Client: My target is 3-methylmercaptopropionyl-CoA ligase from Pseudomonadota, possibly just one domain of it: MARQGVPCITQEDLSILDLTGNPVPPDGVTVGELAFRGNVVMKGYLKNPSATDEAFKNGWFLTGDLGVLHPDGYVEIKDRAKDIIISGGENISSLEVEEILYRHPAIREAAVVAAPDEKWGEIPLAVITFKEDMTATEAELTAFCRQHLAGFKVPKRYIFEELPKTSTGKIQKHILRKRAQAIIAGD

The starting minibinder is: EFRMSLASSRQIRDYMLNNLSYDFSEPEDRKKGRVILDALEELLKEDESYREVYDEIKKEYDQ

This is the structural model for those sequences.
Amino acid sequence: MARQGVPCITQEDLSILDLTGNPVPPDGVTVGELAFRGNVVMKGYLKNPSATDEAFKNGWFLTGDLGVLHPDGYVEIKDRAKDIIISGGENISSLEVEEILYRHPAIREAAVVAAPDEKWGEIPLAVITFKEDMTATEAELTAFCRQHLAGFKVPKRYIFEELPKTSTGKIQKHILRKRAQAIIAGD
Amino acid sequence: EFRMSLASSRQIRDYMLNNLSYDFSEPEDRKKGRVILDALEELLKEDESYREVYDEIKKEYDQ
């Protein structure tokens, strides 16, 4: 409480902030948003006055990445906020699900995004491509995922389509999120 | 004025090198990328160790 009014110089221009903009406790488990501060970050904002209000909060540049602060002062990055799927009130890391899918011998590429759902709010939807001359059914992929993931994390929908990519080969998940929304709306 | 502690600078550099996964075709990520690149340009005036992360982000940004 008393330290909340002290400027965050002791936080070394980097912090993990909760939803109210306060530093999370350094317990290695409380998740917050990674943020940068300093005149250089603020100066960059002023050079680009079209920067969104959501990029800055009380002088902190909000990265959109989630992490924890350890007792020794080390910051550990867990997820991007956009990569969290909230299903039935539970947080699912799409990166965790993707990691498991990539262990499957038939999968060439996989991306997992949130899709809207009437019962759960959001569900994991997997977009899959297979290696040449290989395939797997949704049932086989689901069974594979259940061997490695808690049941609520297992994808509930699958799409077998090519993944959109930038010119540098990064999968464009924002396009896949829109695709997932369109698919669900057509149901 | 601008100041960064040595620990904070190292953590920021490590974060950017290992974890920054923006998609600069997405408008929100592109805006954040511009802010980060502008900040890195100022940091580079005083600390060349930011060159590698700057070059990587700039390469992706200019695509």
């Amino acid at each position: 409480m008393a330290r909340q009014g002290v400027p965050c110089i002791t936080q070394e221009d980097l912090s993990i902030l909760d939803l109210t903009g306060n530093p999370v406790p350094p317990d290695g488990v409380t998740v917050g948003e990674l943020a940068f501060r300093g005149n250089v970050v603020m100066k960059g904002y002023l050079k680009n006055p079209s920067a969104t209000d959501e990029a800055f909060k009380n002088g902190w540049f909000l990265t959109g990445d989630l992490g924890v602060l350890h007792p020794d002062g080390y910051v550990e990055i867990k997820d991007r906020a956009k990569d969290i799927i909230i299903s039935g009130g539970e947080n699912i890391s799409s990166l965790e699900v993707e990691e498991i899918l990539y262990r499957h011998p038939a999968i060439r590429e996989a991306a997992v995004v949130a899709a809207p759902d009437e019962k759960w709010g959001e569900i994991p939807l997997a977009v899959i491509t297979f290696k040449e001359d290989m395939t797997a059914t949704e049932a086989e992929l689901t069974a594979f995922c259940r061997q490695h993931l808690a049941g609520f994390k297992v994808p509930k929908r699958y799409i077998f389509e090519e993944l959109p990519k930038t010119s540098t080969g990064k999968i464009q998940k924002h396009i896949l999120r829109k695709r997932a929304q369109a698919i669900i709306a057509g149901d | 004025e601008f100041r960064m502690s040595l620990a904070s600078s190292r953590q920021i550099r490590d974060y950017m090198l290992n974890n920054l996964s923006y998609d600069f075709s997405e408008p929100e990520d592109r805006k954040k990328g511009r802010v980060i690149l502008d900040a890195l340009e100022e940091l580079l005036k005083e600390d060349e160790s930011y060159r590698e992360v700057y070059d990587e982000i700039k390469k992706e940004y200019d695509q």

Where does it sit?

Consultant: Its first helix lies along the target's L34, F36 and I77, and its second covers the target's V40, F56 and F61. The loop between them reaches the target's R80, K82 and H174. All structures and verdicts on binding here are computed, and none has been tested experimentally.

Client: What about F2Y, Y22F and D23L? These binder loop residues respectively touch the target's N39, hydrogen-bond to its T63 and K170 backbones, and hydrogen-bond to its H174.

Consultant: The modelled interface deteriorates, and the mutant cannot be placed reliably. Y22F and D23L both remove hydrogen-bonding groups, a possible cause. The starting design remains the baseline.

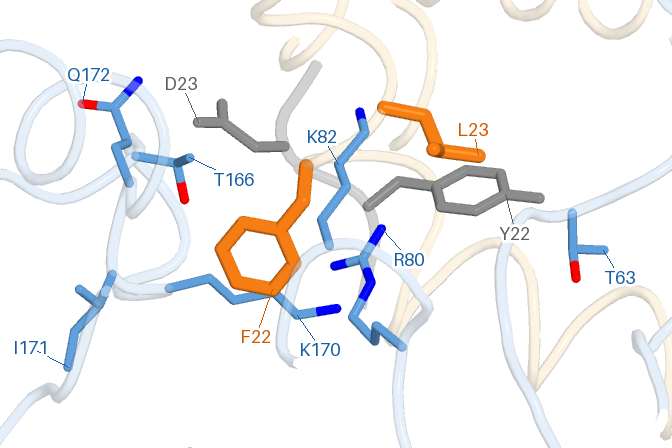
Y22F and D23L near target T63, R80 and K170, with old side chains gray, new ones orange and target residues blue. These views use one predicted model apiece and draw its polar contacts as dashes; the text goes by what most predictions agree on, which may be fewer bonds.

Client: And Q11M, E26D and E28D? Q11, in helix 1, grazes target L14. Loop residue E26 pairs with target K82, which E28 in helix 2 only brushes.

Consultant: This mutant is predicted to bind better and becomes the baseline. The binder shifts, M11 settles against target L14, and D26 keeps the salt bridge. Methionine plausibly suits that leucine better than a polar glutamine, though the three mutations share the credit.

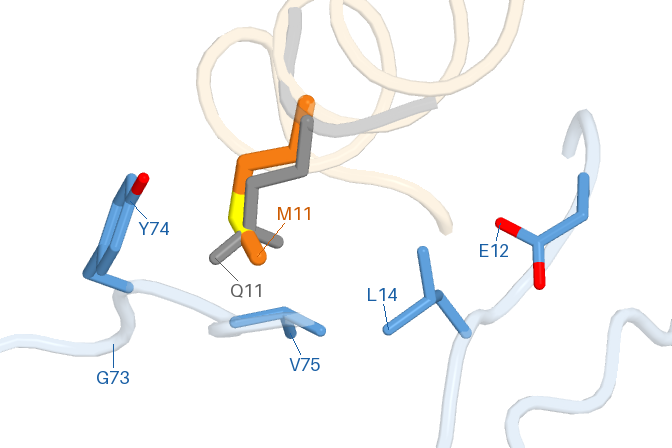
Q11M beside target E12 and L14.

Client: Next, Y22S, K32L and I36L? Y22 lies against target T63 and R80. In helix 2, K32 and I36 both touch target F61, and K32 hydrogen-bonds to the target's L62 backbone.

Consultant: Predicted binding is worse, so the baseline stands. The binder moves, and both leucines reach target F61, but the hydrogen bonds to target L62 and T63 disappear, along with the tyrosine's packing. Those losses probably outweigh the contacts gained elsewhere.

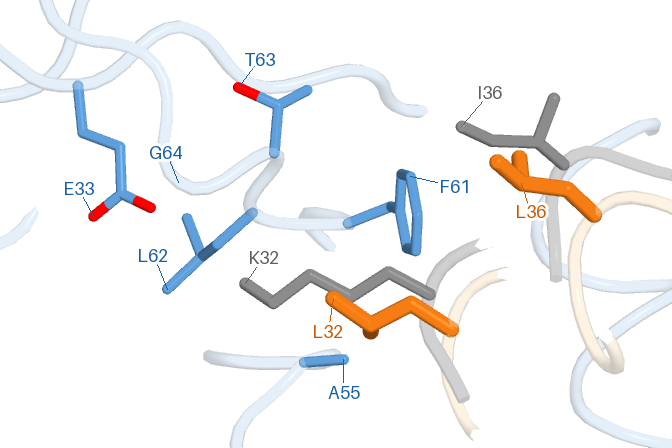
K32L and I36L near target F61, L62 and T63.

Client: How about I12S, V35L and D38Y? I12, in helix 1, touches target E12 and F36. In helix 2, V35 meets target T52, F56 and F61, and D38 meets target G44 and K47.

Consultant: The modelled interface deteriorates, and we keep the baseline. In a shifted pose, L35 trades target F56 for G44, Y38 adds target K43, and S12 retains only target F36. Serine likely covers that aromatic ring poorly.

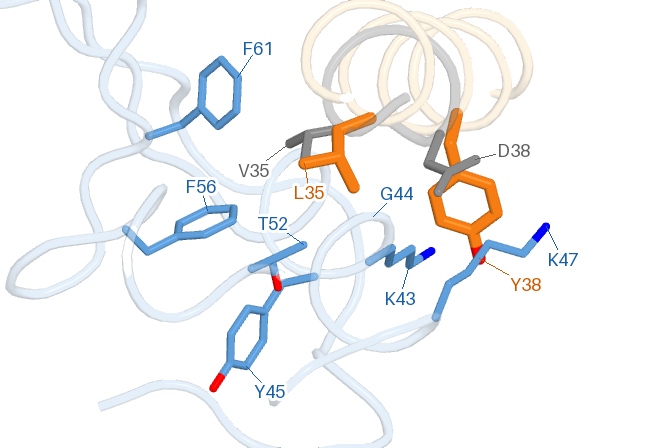
V35L and D38Y among target K43, K47, F56 and F61.

Client: What of M16Q, E42T and E60L? M16, in helix 1, rests on target F36. E42, in helix 2, forms salt bridges with target K43 and K47, and E60, in helix 3, with target K170.

Consultant: The mutant is predicted to bind far worse, with no dependable placement, and is dropped. Losing hydrophobic cover and charge pairs together may be too much, but no single mutation can be blamed.

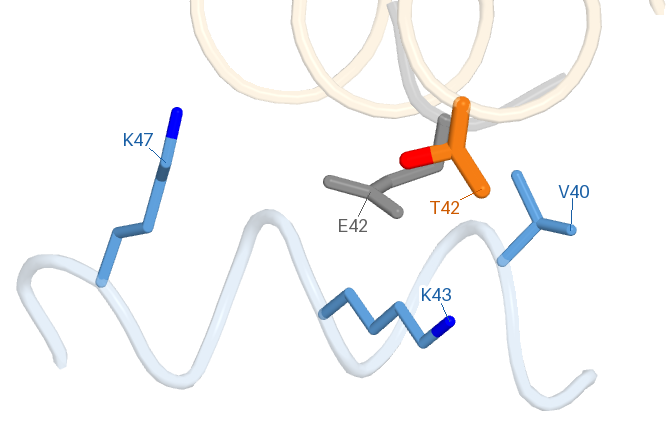
E42T near target V40, K43 and K47.

Client: Then F2L, I12F and L20A? Loop residues F2 and L20 have no lasting target contact in the baseline, while I12 touches target E12 and F36.

Consultant: Here the modelled interface improves, giving a new baseline. L2 makes a backbone-to-backbone hydrogen bond with target N39, F12 sits against target F36, and A20 skims target D65. A better-seated N-terminus and aromatic packing could both contribute.

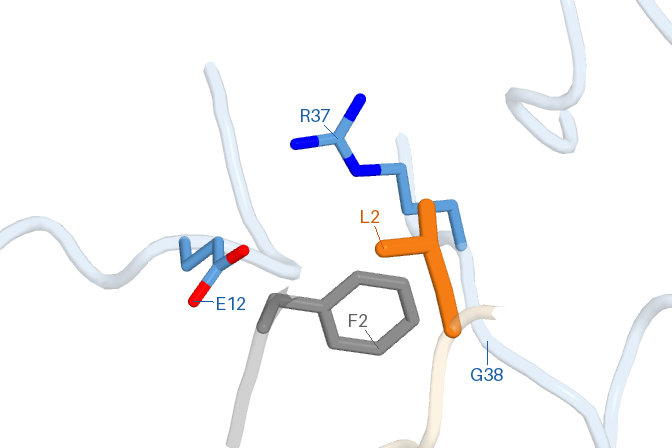
F2L near target E12, R37 and G38, with the old binder laid onto the new pose.

Client: What do R3N and K32R do? R3, near the N-terminus, brushes target D13 and N39. K32 lies against target F61 and T63 and bonds to the L62 backbone.

Consultant: Predicted binding is essentially unchanged, and so is the baseline. N3 remains peripheral. R32 keeps the lysine's contacts and adds a hydrogen bond to the target's T63 backbone, but repulsion from nearby target R80 may cancel the gain.

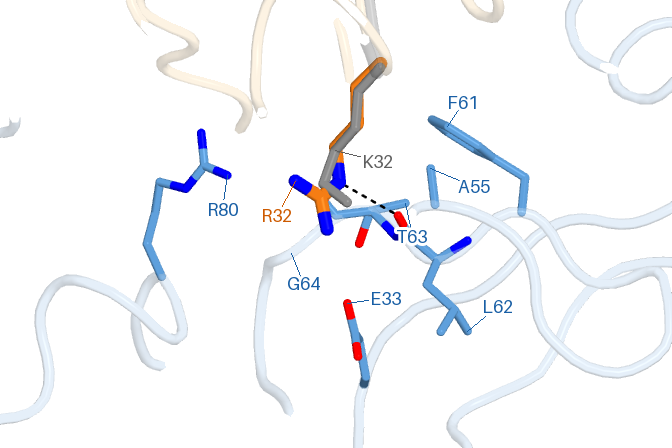
K32R with target F61, L62, T63 and R80.

Client: Suppose E42T comes with S49N? E42 pairs with target K43 and K47, and S49, in helix 3, has no consistent target contact.

Consultant: The pair is predicted to bind better and joins the baseline. T42 merely grazes target K43, and N49 makes no lasting contact, so the contacts don't explain the gain. Those salt bridges appear dispensable, which suggests E42T alone did not cause the earlier setback.

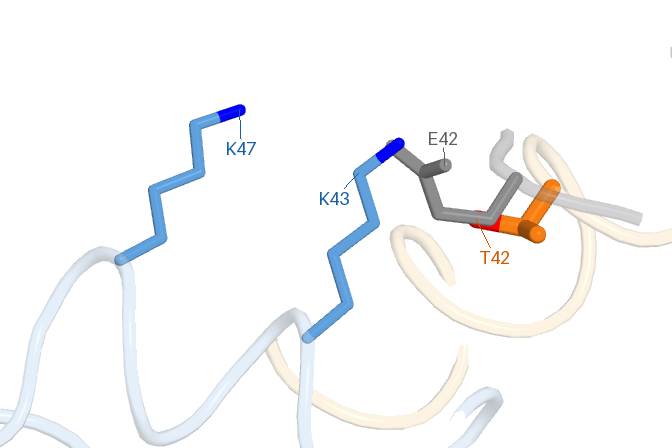
E42T beside target K43 and K47.

Client: And S5E with F12W? S5, in the N-terminal loop, hydrogen-bonds to target D13 through backbone and side chain. F12 rests on target F36.

Consultant: The modelled interface deteriorates sharply, so neither is kept. W12 reaches target F36 and F61, but E5 disengages, binder S8 loses target D13, and binder M4 loses target V40. Putting glutamate next to an aspartate probably pushes the loop away, though tryptophan's bulk may also matter.

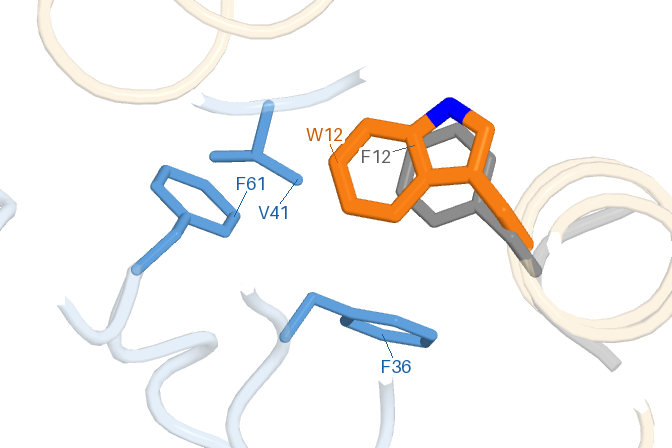
F12W among target F36, V41 and F61.

Client: What about L44M alone? L44 is in helix 2, without any regular target contact.

Consultant: It is predicted to bind worse, and leucine stays. M44 doesn't engage the target either, yet binder M4 loses target V40 while binder L2 gains packing against target N39. The effect seems indirect, perhaps through the binder's internal packing.

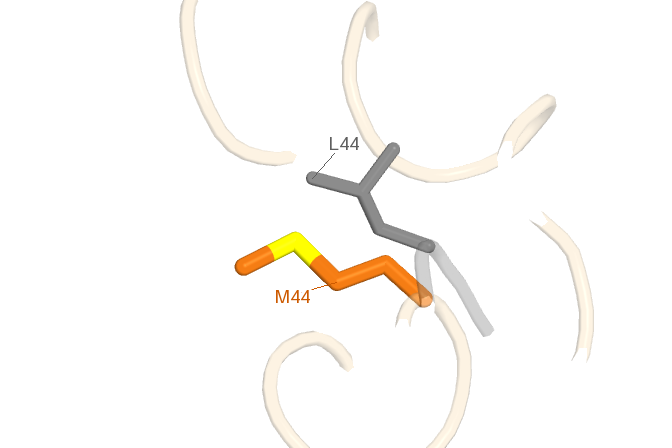
L44M, with no target residue close enough to draw.

Client: How do E1D, D26N and K32A fare? Terminal E1 brushes target N39, D26 pairs with target K82, and K32 meets target F61, L62 and T63.

Consultant: Predicted binding is much worse, with no trustworthy pose, and the baseline holds. Asparagine lacks the charge for a salt bridge, and alanine lacks lysine's reach and amine. Either loss could be responsible.

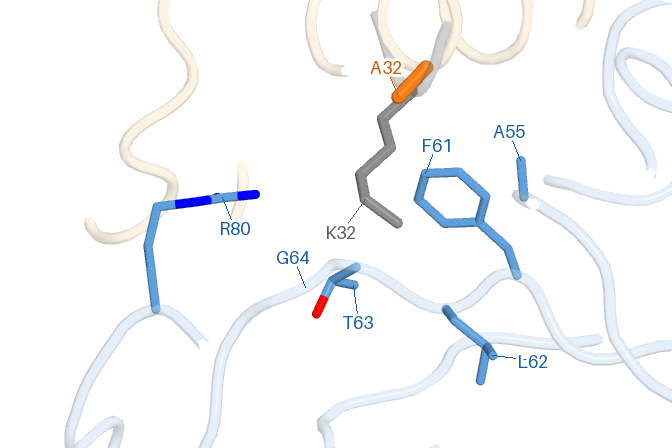
K32A near target F61, L62 and T63.

Client: And S9Q? S9 sits in helix 1 and has no persistent contact with the target.

Consultant: The modelled interface improves, and Q9 enters the baseline. It only just reaches target V40, which explains little. Glutamine favors helices more than serine does, so it may steady helix 1.

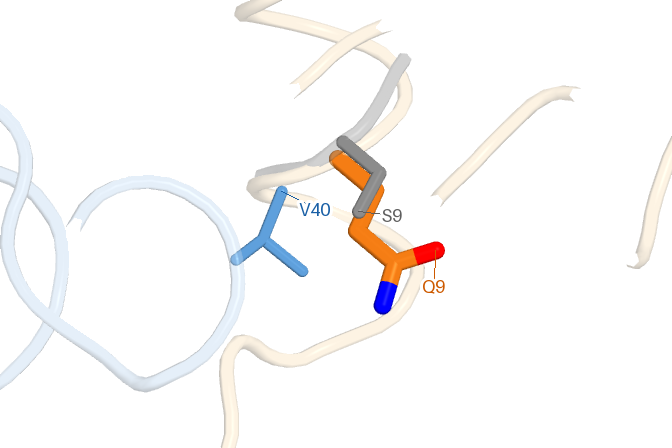
S9Q beside target V40.

Client: Next, S25L, I36Y and T42D? Loop residue S25 hydrogen-bonds to target Q172 and H174, I36 touches target F61, and T42 grazes target K43.

Consultant: This mutant is predicted to bind far worse and is set aside. Y36 still meets target F61, and D42 gains a salt bridge with target K43. However, L25 loses its hydrogen bonds, and binder Y22 lets go of target T63 and R80. Disrupting that loop likely costs more than the charge pair returns.

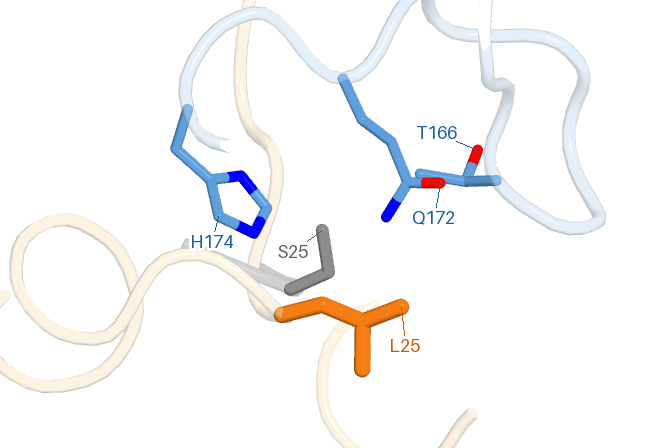
S25L near target T166, Q172 and H174.

Client: What about M4E, M11E and F12Y? Loop residue M4 touches target G38, N39 and V40. M11 lies among target V6, L14, L34 and F36, and F12 meets target F36 and V41.

Consultant: The modelled interface deteriorates badly, leaving the baseline in place. Neither glutamate holds a contact, the binder shifts, and Y12 ends up against target L14, L34 and I77. Charged side chains are probably too costly to bury on this largely hydrophobic surface.

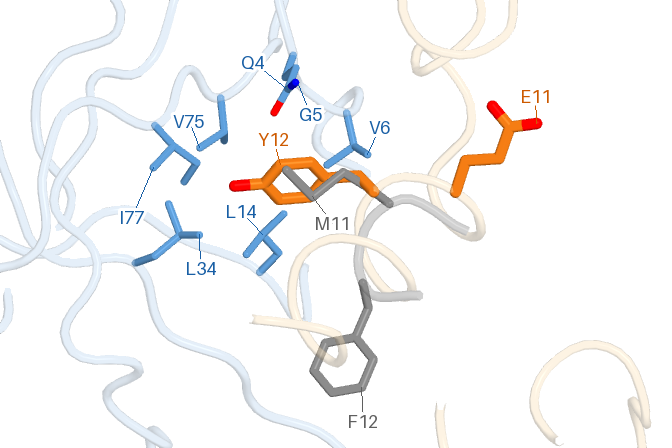
F12Y and M11E near target V6, L14, L34 and I77, with the old binder laid onto the new pose.

Client: And D26E, D29Y and A39N? D26 pairs with target K82. In helix 2, D29 bridges target R80 and K82, and A39 rests on target V40.

Consultant: Binding is predicted to be far worse, so these are discarded. E26 keeps its salt bridge and N39 of the binder hydrogen-bonds to the target's V40 and G44 backbones, but Y29 engages nothing. Binder Y15 and Y22 also lose their hydrogen bonds to target D65 and T63. Removing the acid at 29 is a likely cause, though it isn't isolated.

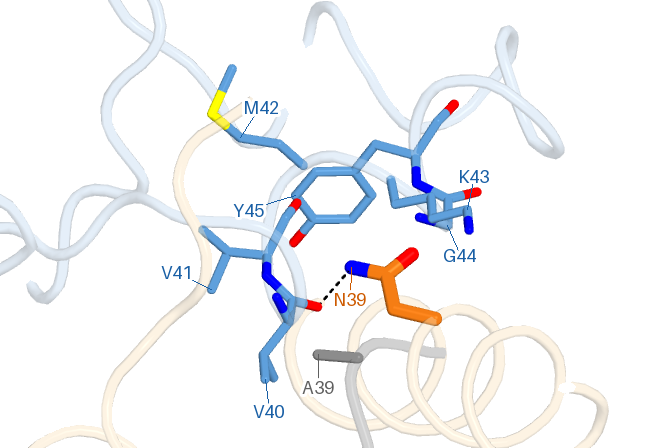
A39N near target V40 and G44, with the old binder laid onto the new pose.

Client: Which design comes out best overall?

Consultant: The baseline reached with S9Q, which also carries F2L, Q11M, I12F, L20A, E26D, E28D, E42T and S49N. It has a confidently modelled interface and is predicted to bind far better than the start.

Its sequence is: ELRMSLASQRMFRDYMLNNASYDFSDPDDRKKGRVILDALETLLKEDENYREVYDEIKKEYDQ

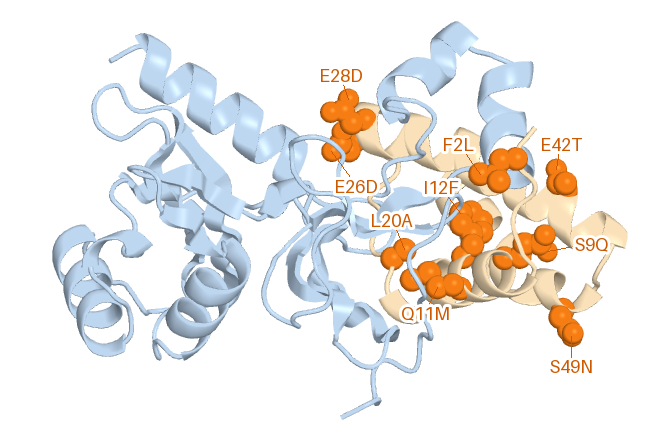
The final complex, with the target pale blue, the binder pale orange and side chains that differ from the start as orange spheres.

Client: So what does this target want from a binder?

Consultant: The predictions favor hydrophobic side chains at binder positions 4, 11, 12, 35 and 36, covering the target's L14, L34, F36, V40 and F61. They favor acids at 26 and 29 facing target K82 and R80, and lysine or arginine at 32 to reach the target's L62 backbone. Binder Y15 and Y22 combine packing with hydrogen bonds to target D65 and T63, while serines at 5, 8 and 25 suit target D13 and Q172.

They argue against charges on the hydrophobic patch, an acid beside target D13, and stripping hydrogen-bonding groups from the loop between the first two helices. A salt bridge from position 42 looks optional. Most mutations come in groups, so these preferences are firmer for regions than for single positions.